Q: The starting design is an antibody Fv against a bacterial DUF7662 domain-containing protein.

Target: MAKYAPLHEHLKSQIKVEIVMDFGEIEKIIGSKLPPSARKYSAWWAKGEAGQHVQKRAWLDAGYIVENFDIIRQRVTFQRRRS

Starting design: VH: QVQLQQSDAELVKPGASVKISCKASGYTSTKVYYHWAKQKPEQGLEWIGYIYLEDGETKYNEKFKGKATLTADKSSSTAYMQLNSLTSEDSAVYFCKRNVLFHWGQGTTLTVSS VL: DIQMTQSPASLSVSVGETVTITCRASENIDGPLAWYQQKQGKSPQLLVYAADDLLDGVPSRFSGSGSGTQYSLKINSLQSEDFGSYYCQHGINQLLTFGGGTRLEIK

Predicted starting complex, target first:
């Protein structure tokens, strides 16, 4: 998880229930580009089969899920897991 | 926490129009989709369309084009749905929904009666 | 457009039974699939997201599963508070599609 550890730390420091981030903001935080599949497929952000998407630990372990993937606007919305 | 408050129930005559509101509280973000859905008594949910608050972009289920018009007021975080040329088939509970998963309004009951 | 076919449309069961509700997509889906519970006169409430992730606070007797075109919600050891309607939802590019619903009645 080293690549996405800075995203985890960023989200863990947040107190907001809902956090909207552009893919560019995420890339600045992690210090590298997101893979093409992150920009194309909601499944990259969604939980797939157990253990297949290691990047998901960055937000799940910080207490967030991806609630919205916006391919057109190149944004994701992180929502606190408790409602 | 985010809460969505919809306008009160409406009783209207056939041929009229109504405008239902959905106001969000607890947030100021404009980077949000508001969806609308229709539910007739003891029936399923039908997606009507969305509006993106930031830029006003809309998309409609083909079934509801011409029936529904979606607008929003960015400064008050309020989405609106206008329903035109009402008939008894439009009698339903209408829900707004913020983004994809969590937040639903309480529903607005529309009754179209002669 | 993706069609979601949900079955059964209604089901009468006793407390303590296990039920399974299914949704079939008209094509292979690869994105968030959610399950909602709706009590009469209330808004839908999220139970499961991403096909198999249970929302915090939802009883562990609920579980979601599936991939591709076939998805299921299972309720083990049904309780009286579980009656109501259940819906699956798929959304891609903000085009939401709901299953037709399942009305679960307690015998």
């Amino acid at each position: 998880m080293a690549k996405y550890a800075p995203l985890h730390e960023h989200l863990k420091s947040q107190i907001k229930v809902e956090i909207v981030m552009d893919f560019g903001e995420i890339e600045k935080i992690i210090g590298s580009k997101l893979p093409p599949s992150a920009r194309k497929y909601s499944a990259w952000w969604a939980k797939g089969e157990a253990g297949q998407h290691v990047q998901k630990r960055a937000w799940l372990d910080a207490g967030y899920i991806v609630e919205n993937f916006d391919i057109i606007r190149q944004r994701v919305t992180f929502q606190r897991r408790r409602s | 926490q985010v809460q969505l408050q919809q306008s009160d129930a409406e009783l209207v005559k056939p041929g009229a129009s109504v405008k239902i509101s959905c106001k969000a509280s607890g947030y100021t973000s404009t980077k949000v989709y508001y969806h609308w859905a229709k539910q007739k008594p003891e029936q399923g949910l039908e997606w009507i369309g969305y509006i993106y608050l930031e830029d006003g972009e809309t998309k409609y289920n083909e079934k509801f084009k011409g029936k529904a018009t979606l607008t929003a007021d960015k400064s008050s975080s309020t989405a609106y749905m206008q329903l035109n040329s009402l008939t008894s088939e439009d009698s339903a509970v209408y829900f707004c929904k913020r983004n994809v998963l969590f937040h639903w309004g309480q529903g607005t009951t529309l009754t179209v009666s002669s | 457009d993706i069609q979601m076919t949900q079955s059964p449309a209604s089901l009468s069961v006793s407390v303590g039974e296990t039920v399974t509700i299914t949704c079939r997509a008209s094509e292979n889906i690869d994105g968030p699939l959610a399950w909602y519970q709706q009590k009469q006169g209330k808004s839908p409430q999220l139970l499961v997201y991403a096909a198999d992730d249970l929302l915090d606070g939802v009883p562990s007797r609920f579980s979601g599963s599936g991939s591709g075109t076939q998805y299921s919600l299972k309720i083990n050891s049904l309780q009286s508070e579980d009656f109501g309607s259940y819906y699956c939802q798929h959304g891609i590019n903000q085009l939401l599609t709901f299953g037709g619903g399942t009305r679960l009645e307690i015998k």

How does it sit?

A: The structures and binding effects here are all inferred by computation, not observed in experiments. Binder residues carry HC or LC for heavy or light chain, and numbering runs sequentially along each chain.

HC CDR3 lies against the target strand around E67, with HC R98 reaching target E18. The acidic HC CDR2 faces target R73 and R75, while HC CDR1 reaches target V17, V20 and D70. The light chain adds contacts at target S42, I65, N68 and R81.

Q: Consider HC L101I. This CDR3 leucine rests against target E67 and shares a backbone hydrogen bond with it. Does the substitution raise, lower or preserve predicted binding?

A: It preserves it, and the starting design remains the current lead. Isoleucine keeps the same contacts, probably because it is similar in size and a backbone bond needs no particular side chain.

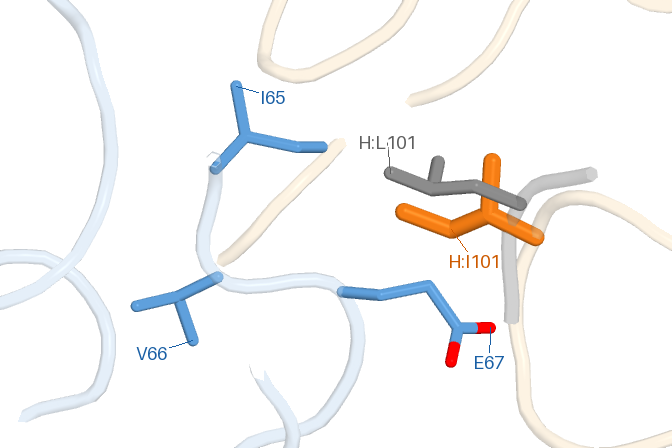
HC L101I beside target I65, V66 and E67, with the old side chain gray, the new one orange and target residues blue. Dashes in these pictures mark polar contacts in a single prediction; a bond that most other predictions lack is treated as absent in the text.

Q: HC R98 forms a salt bridge with target E18, and LC N93, in CDR3, grazes target I71. Does HC R98G/LC N93M reduce affinity?

A: Yes, predicted affinity falls sharply. The variant has no reliable placement on the target. Losing the salt bridge and loosening the loop with glycine are plausible causes, but neither substitution is isolated.

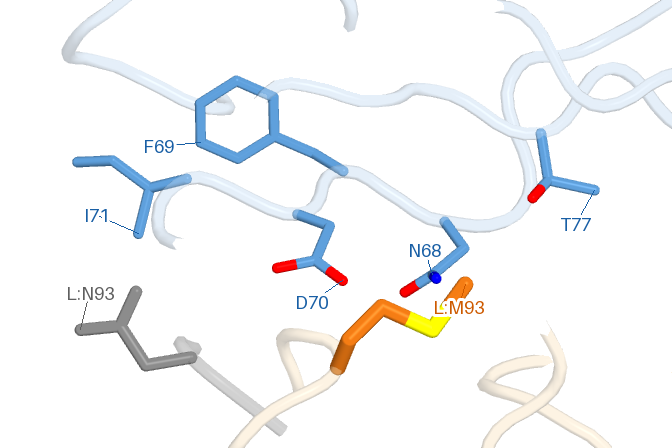
LC N93M, overlaid on the earlier pose, near target N68, F69, D70 and I71.

Q: LC D52, in CDR2, only brushes target K47. Does LC D52E outperform the current lead?

A: Yes, it is predicted to bind better, and LC D52E is carried forward. The glutamate has no steady target contact, although nearby LC D56 now nestles against target R81. The effect may be indirect; the contacts do not settle it.

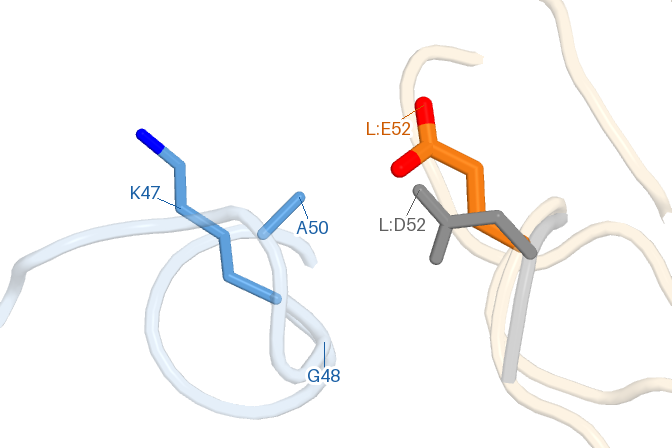
LC D52E near target K47, G48 and A50.

Q: Rate HC R98H/LC D53T: helps, hurts or neutral? The arginine pairs with target E18, while the CDR2 aspartate has no lasting target contact.

A: It hurts predicted binding badly, leaving no trustworthy pose. Histidine is shorter than arginine and mostly uncharged, so it probably serves target E18 poorly, though the threonine may share the blame.

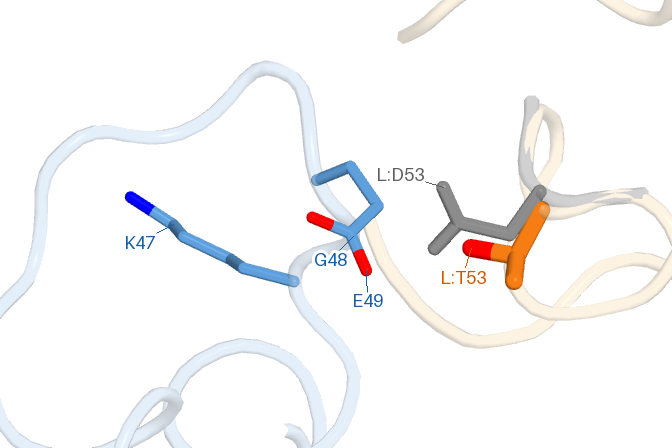
LC D53T, overlaid on the earlier pose, near target K47, G48 and E49.

Q: HC E54, in CDR2, makes a salt bridge to target R75. Should HC E54Q be avoided?

A: Yes, modelled binding drops. Glutamine still hydrogen-bonds to target R75, but LC D56 loses its close fit against target R81. Since the side chain's shape hardly changes, the missing charge is the likely cost.

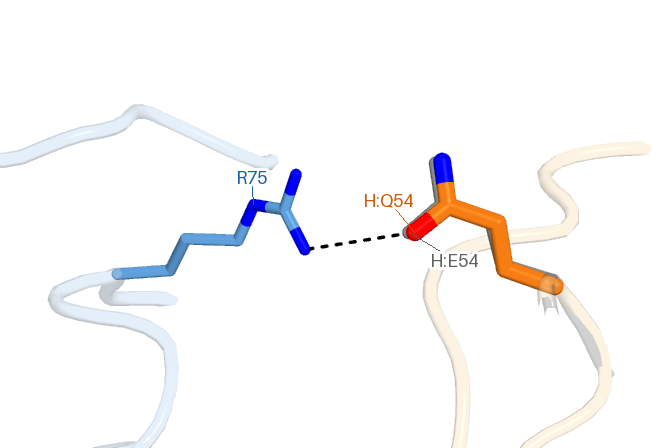
HC E54Q beside target R75.

Q: HC K31, in CDR1, lies against target V20 and R75, close to the arginine's like charge. How does HC K31I stack up against the current lead?

A: Far behind it in predicted binding. Isoleucine touches the same residues and removes the repulsion, yet the bridge from HC E54 to target R75 disappears. The lysine may help organize this charged cluster, so an apparent charge clash need not be a defect.

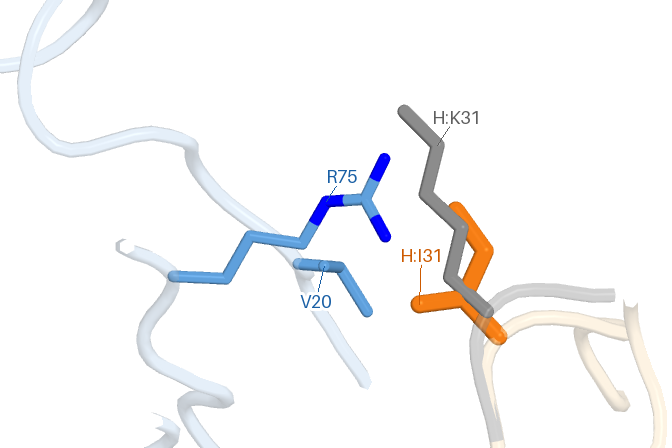
HC K31I beside target V20 and R75.

Q: HC Y33, also in CDR1, leans on target D70 and hydrogen-bonds to it and to target R73. Does HC Y33D raise, lower or preserve binding?

A: It lowers predicted binding. Aspartate forms a salt bridge with target R73 but sits near the negative target D70, and HC E54 and HC D55 lose their bridges. Another acid seems to unsettle an already acidic neighborhood.

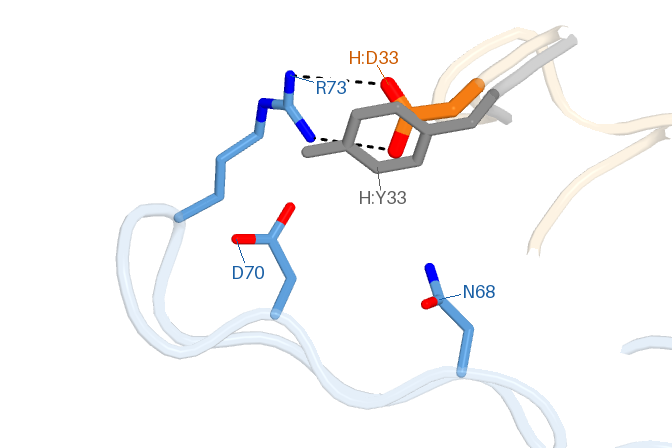
HC Y33D among target N68, D70 and R73.

Q: In the current lead, HC N99 lightly touches target E18, E67, N68 and T77, and HC V100 has a backbone hydrogen bond with target E67. Does HC N99V/HC V100T reduce affinity?

A: Yes, computed affinity decreases greatly. The new valine presses against target E67, but the threonine only skims it, and the backbone bonds at HC positions 100 and 101 are gone. Adjacent beta-branched residues may distort the loop, though their separate effects are unknown.

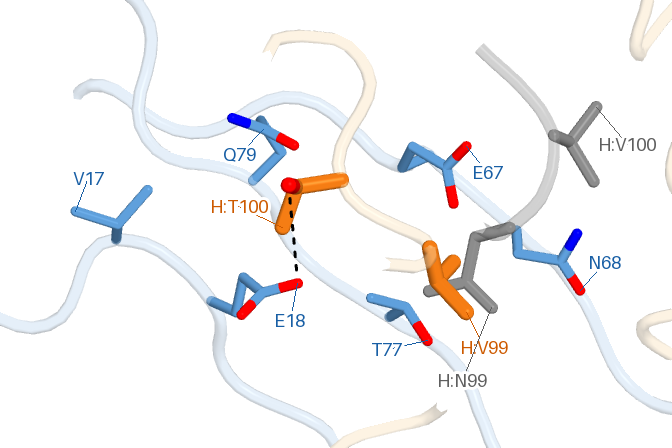
HC N99V/HC V100T near target E18, E67, N68 and T77.

Q: HC V100E replaces that same valine, with its backbone bond to target E67. Does this variant outperform the current lead?

A: No, they are predicted to perform alike, so it is not kept. Glutamate loses that bond and just grazes target E67 and N68, while HC L101 keeps its own bond. The position appears fairly tolerant.

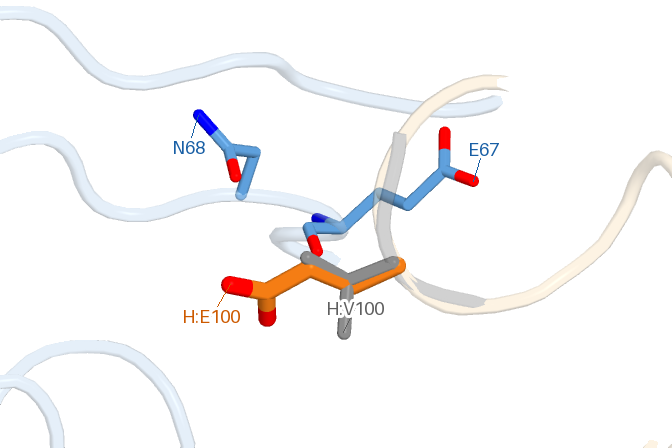
HC V100E beside target E67 and N68.

Q: HC Y33 hydrogen-bonds to target D70 and R73. HC Y52, in CDR2, rests on target R73 and hydrogen-bonds to target R75. Does HC Y33D/HC Y52E help, hurt or do neither?

A: It hurts predicted binding. HC D33 again pairs with target R73 while sitting near target D70. HC E52 touches target R73 and bridges to target R75, but HC E54 loses its bridge. The new acid seems to replace an existing pairing instead of adding to it.

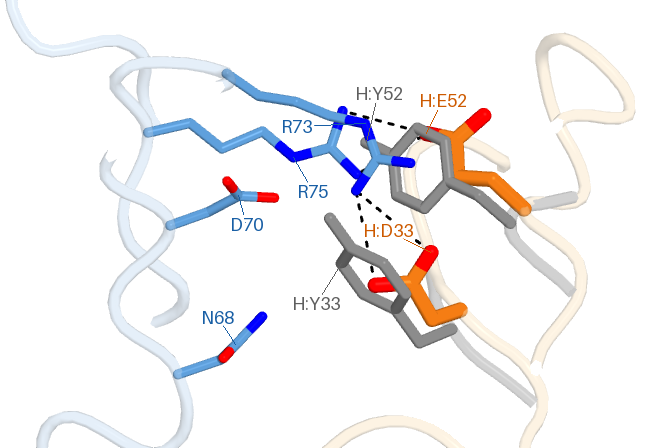
HC Y33D/HC Y52E among target N68, D70, R73 and R75.

Q: HC Y33I puts a hydrophobic side chain where tyrosine bonds to target D70 and R73. Should it be avoided?

A: Yes, expected binding drops steeply. Isoleucine makes no stable contact with the target, and the HC E54 bridge to target R75 is lost. This site likely needs tyrosine's reach and its hydroxyl, which can both donate and accept hydrogen bonds. Aspartate satisfies only the arginine, and isoleucine neither partner.

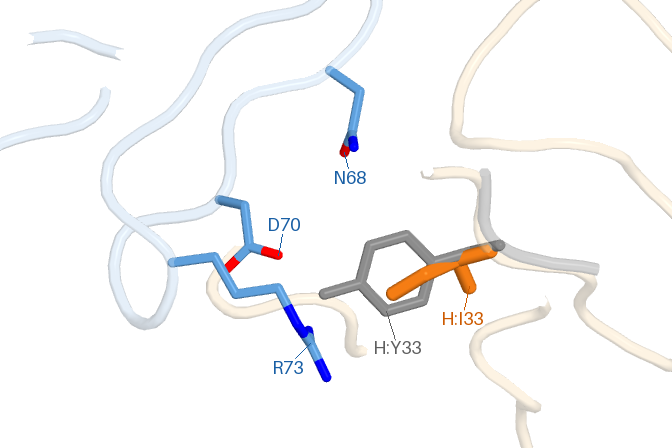
HC Y33I near target N68, D70 and R73.

Q: HC Y27, in CDR1, sits against target E18 in the current lead. How does HC Y27K compare?

A: Roughly level in predicted binding, so the tyrosine stays. Lysine finds no steady partner despite the nearby acid, which suggests that the ring's contact contributes little.

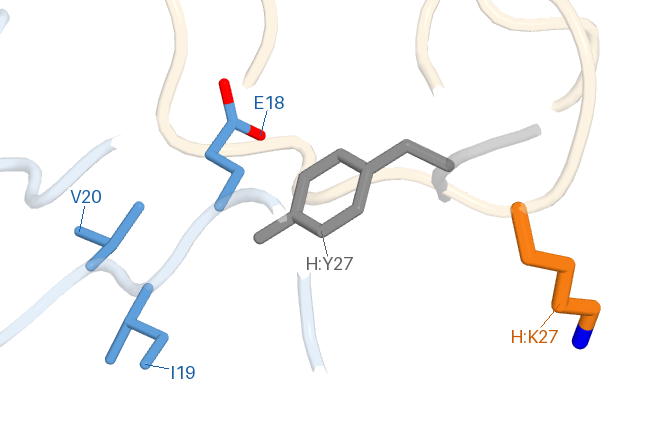
HC Y27K near target E18, I19 and V20.

Q: Consider HC Y52F, which takes the hydroxyl off the tyrosine that touches target R73 and bonds to target R75. What happens to binding?

A: It is predicted to hold, and the current lead is unchanged. Phenylalanine lies against target R75, which loses its contacts with HC K31 and its bridge to HC E54. Meanwhile target R73 gains a hydrogen bond from HC Y50 and closer contact with HC E57, which may compensate. Losing the HC E54 bridge is thus not always costly, and may not fully explain the earlier drops.

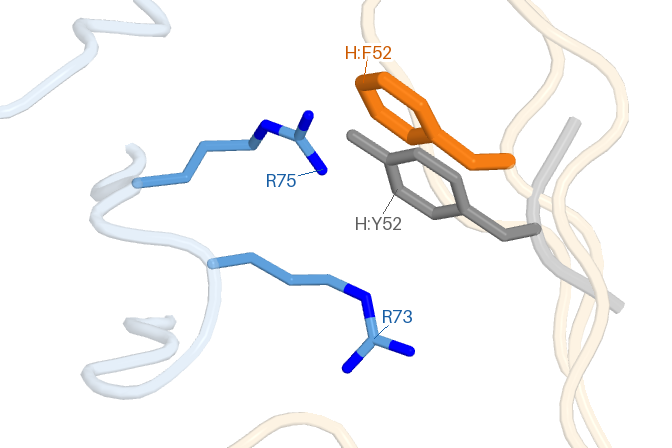
HC Y52F beside target R73 and R75.

Q: HC Y52R/LC N93Y changes that tyrosine at target R73 and R75, plus the asparagine that grazes target I71. Does it reduce affinity?

A: Yes, modelled affinity decreases. HC R52 presses a positive charge against target R73, which loses its hydrogen bond with HC Y33. LC Y93 settles on target I71, and HC N99 bonds to target N68. Repulsion plausibly outweighs these gains, though the trial does not separate the substitutions.

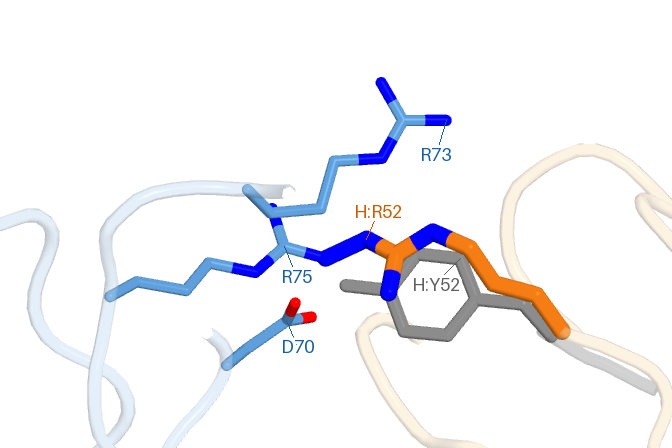
HC Y52R near target D70, R73 and R75.

Q: HC R98 pairs with target E18, and HC F102, also in CDR3, covers target I65 and Q79. Does HC R98E/HC F102A outperform the current lead?

A: No, it is predicted to underperform by a wide margin, with no dependable bound arrangement. Glutamate would face a like charge, and alanine would give up the ring's contact surface. Either could be responsible.

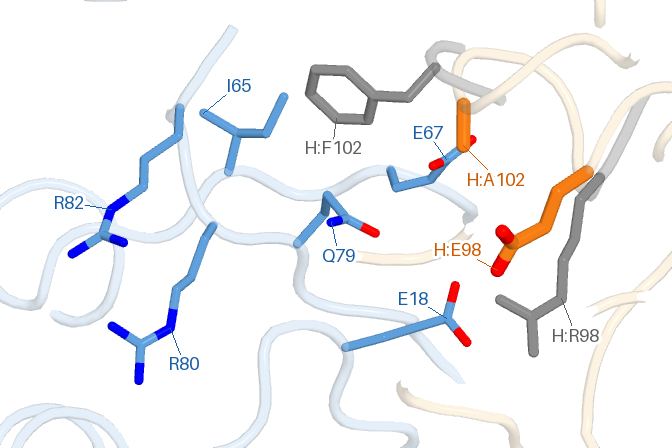
HC R98E/HC F102A, overlaid on the earlier pose, near target E18, I65, E67 and Q79.

Q: HC V100 has its backbone bond with target E67, and LC D56, in CDR2, lies against target R81 in a salt bridge. How does HC V100N/LC D56N rate?

A: It helps predicted binding, and both substitutions join the current lead. HC N100 hydrogen-bonds to target N68, while LC N56 stays against target R81 without the charge pairing. The short amide may suit target N68 better than valine, threonine or glutamate does, but the credit cannot be divided.

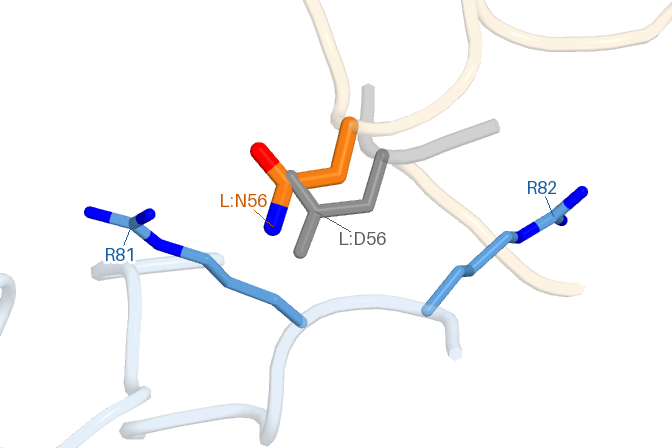
LC D56N beside target R81 and R82.

Q: LC N93 has only glancing contact with target I71. Should LC N93D be avoided?

A: No, it boosts computed binding and is carried forward. The aspartate merely brushes target N68 and F69. Elsewhere HC Q1 meets target S83, HC Y33 meets target N68 and HC N100 meets target E67, while LC Q94 loses its hydrogen bond to target N68. The gain may reflect a resettling of the interface, since the aspartate's own contacts explain little.

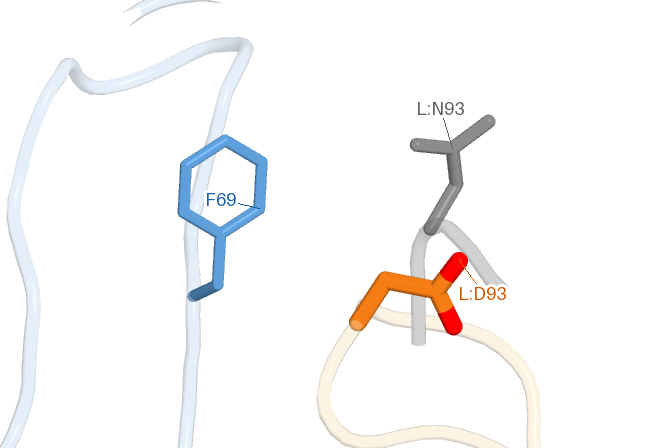
LC N93D near target F69, with the earlier binder overlaid on the new pose.

Q: LC D30, in CDR1, now just skims target A43. How does LC D30E stack up against the current lead?

A: About level in predicted binding, so it is not adopted. Glutamate skims the same alanine, and its extra length apparently finds no new partner.

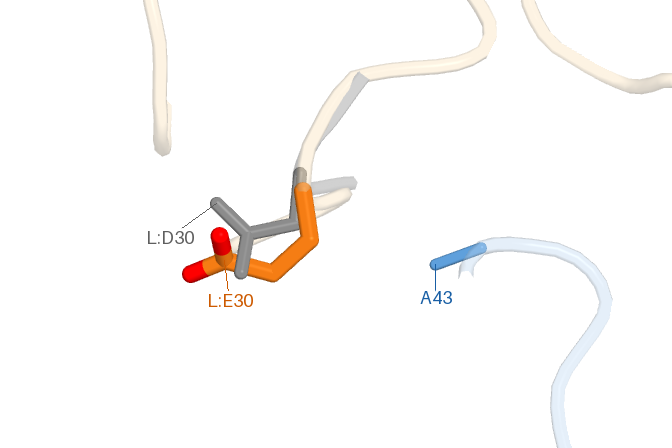
LC D30E beside target A43.

Q: Which design comes out best overall?

A: The one carrying HC V100N/LC D52E/LC D56N/LC N93D. It is predicted to bind far better than the start, with a confidently modelled interface.

Final design: VH: QVQLQQSDAELVKPGASVKISCKASGYTSTKVYYHWAKQKPEQGLEWIGYIYLEDGETKYNEKFKGKATLTADKSSSTAYMQLNSLTSEDSAVYFCKRNNLFHWGQGTTLTVSS VL: DIQMTQSPASLSVSVGETVTITCRASENIDGPLAWYQQKQGKSPQLLVYAAEDLLNGVPSRFSGSGSGTQYSLKINSLQSEDFGSYYCQHGIDQLLTFGGGTRLEIK

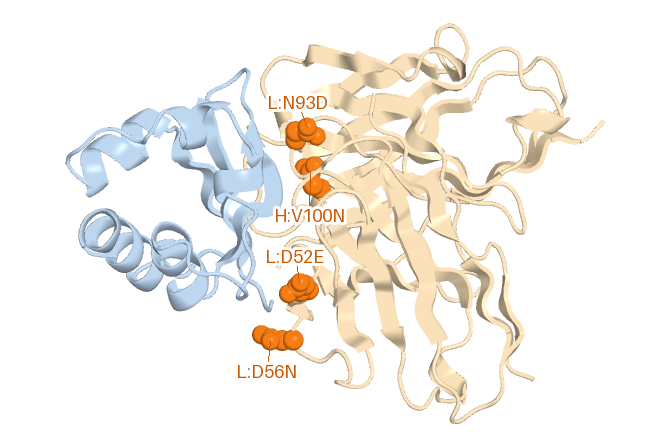
The whole final complex, with the target pale blue, the binder pale orange and side chains that differ from the start as orange spheres.

Q: What does this target want from a binder?

A: The predictions favor an HC CDR3 that follows the target strand, with backbone hydrogen bonds linking HC positions 100 to 102 with target E67. In the best design, HC N100 offers an amide to target N68, HC F102 lays a ring over target I65 and Q79, and HC R98 supplies a long positive side chain for target E18. Every variant lacking that arginine fares far worse, although each carries another substitution.

Around target D70, R73 and R75, they favor tyrosine at HC 33, lysine at HC 31, an aromatic ring at HC 52 and an acid at HC 54, with HC D55 and HC E57 pairing with target R73.

In the light chain, they favor LC E52 and LC D93, apparently for indirect effects. Neighbors make the closer contacts: LC I92 with target S42, A46 and E67 to F69, LC Q94 with target D70, LC D53 with target G48 and E49, and LC Y49 and LC N56 with target R81 and R82 respectively.

The predictions argue against acidic or aliphatic replacements for HC Y33, isoleucine at HC 31 and neutralizing HC E54. Less certainly, since these come in pairs, they disfavor a positive charge at HC 52 and beta-branched residues at both HC 99 and HC 100.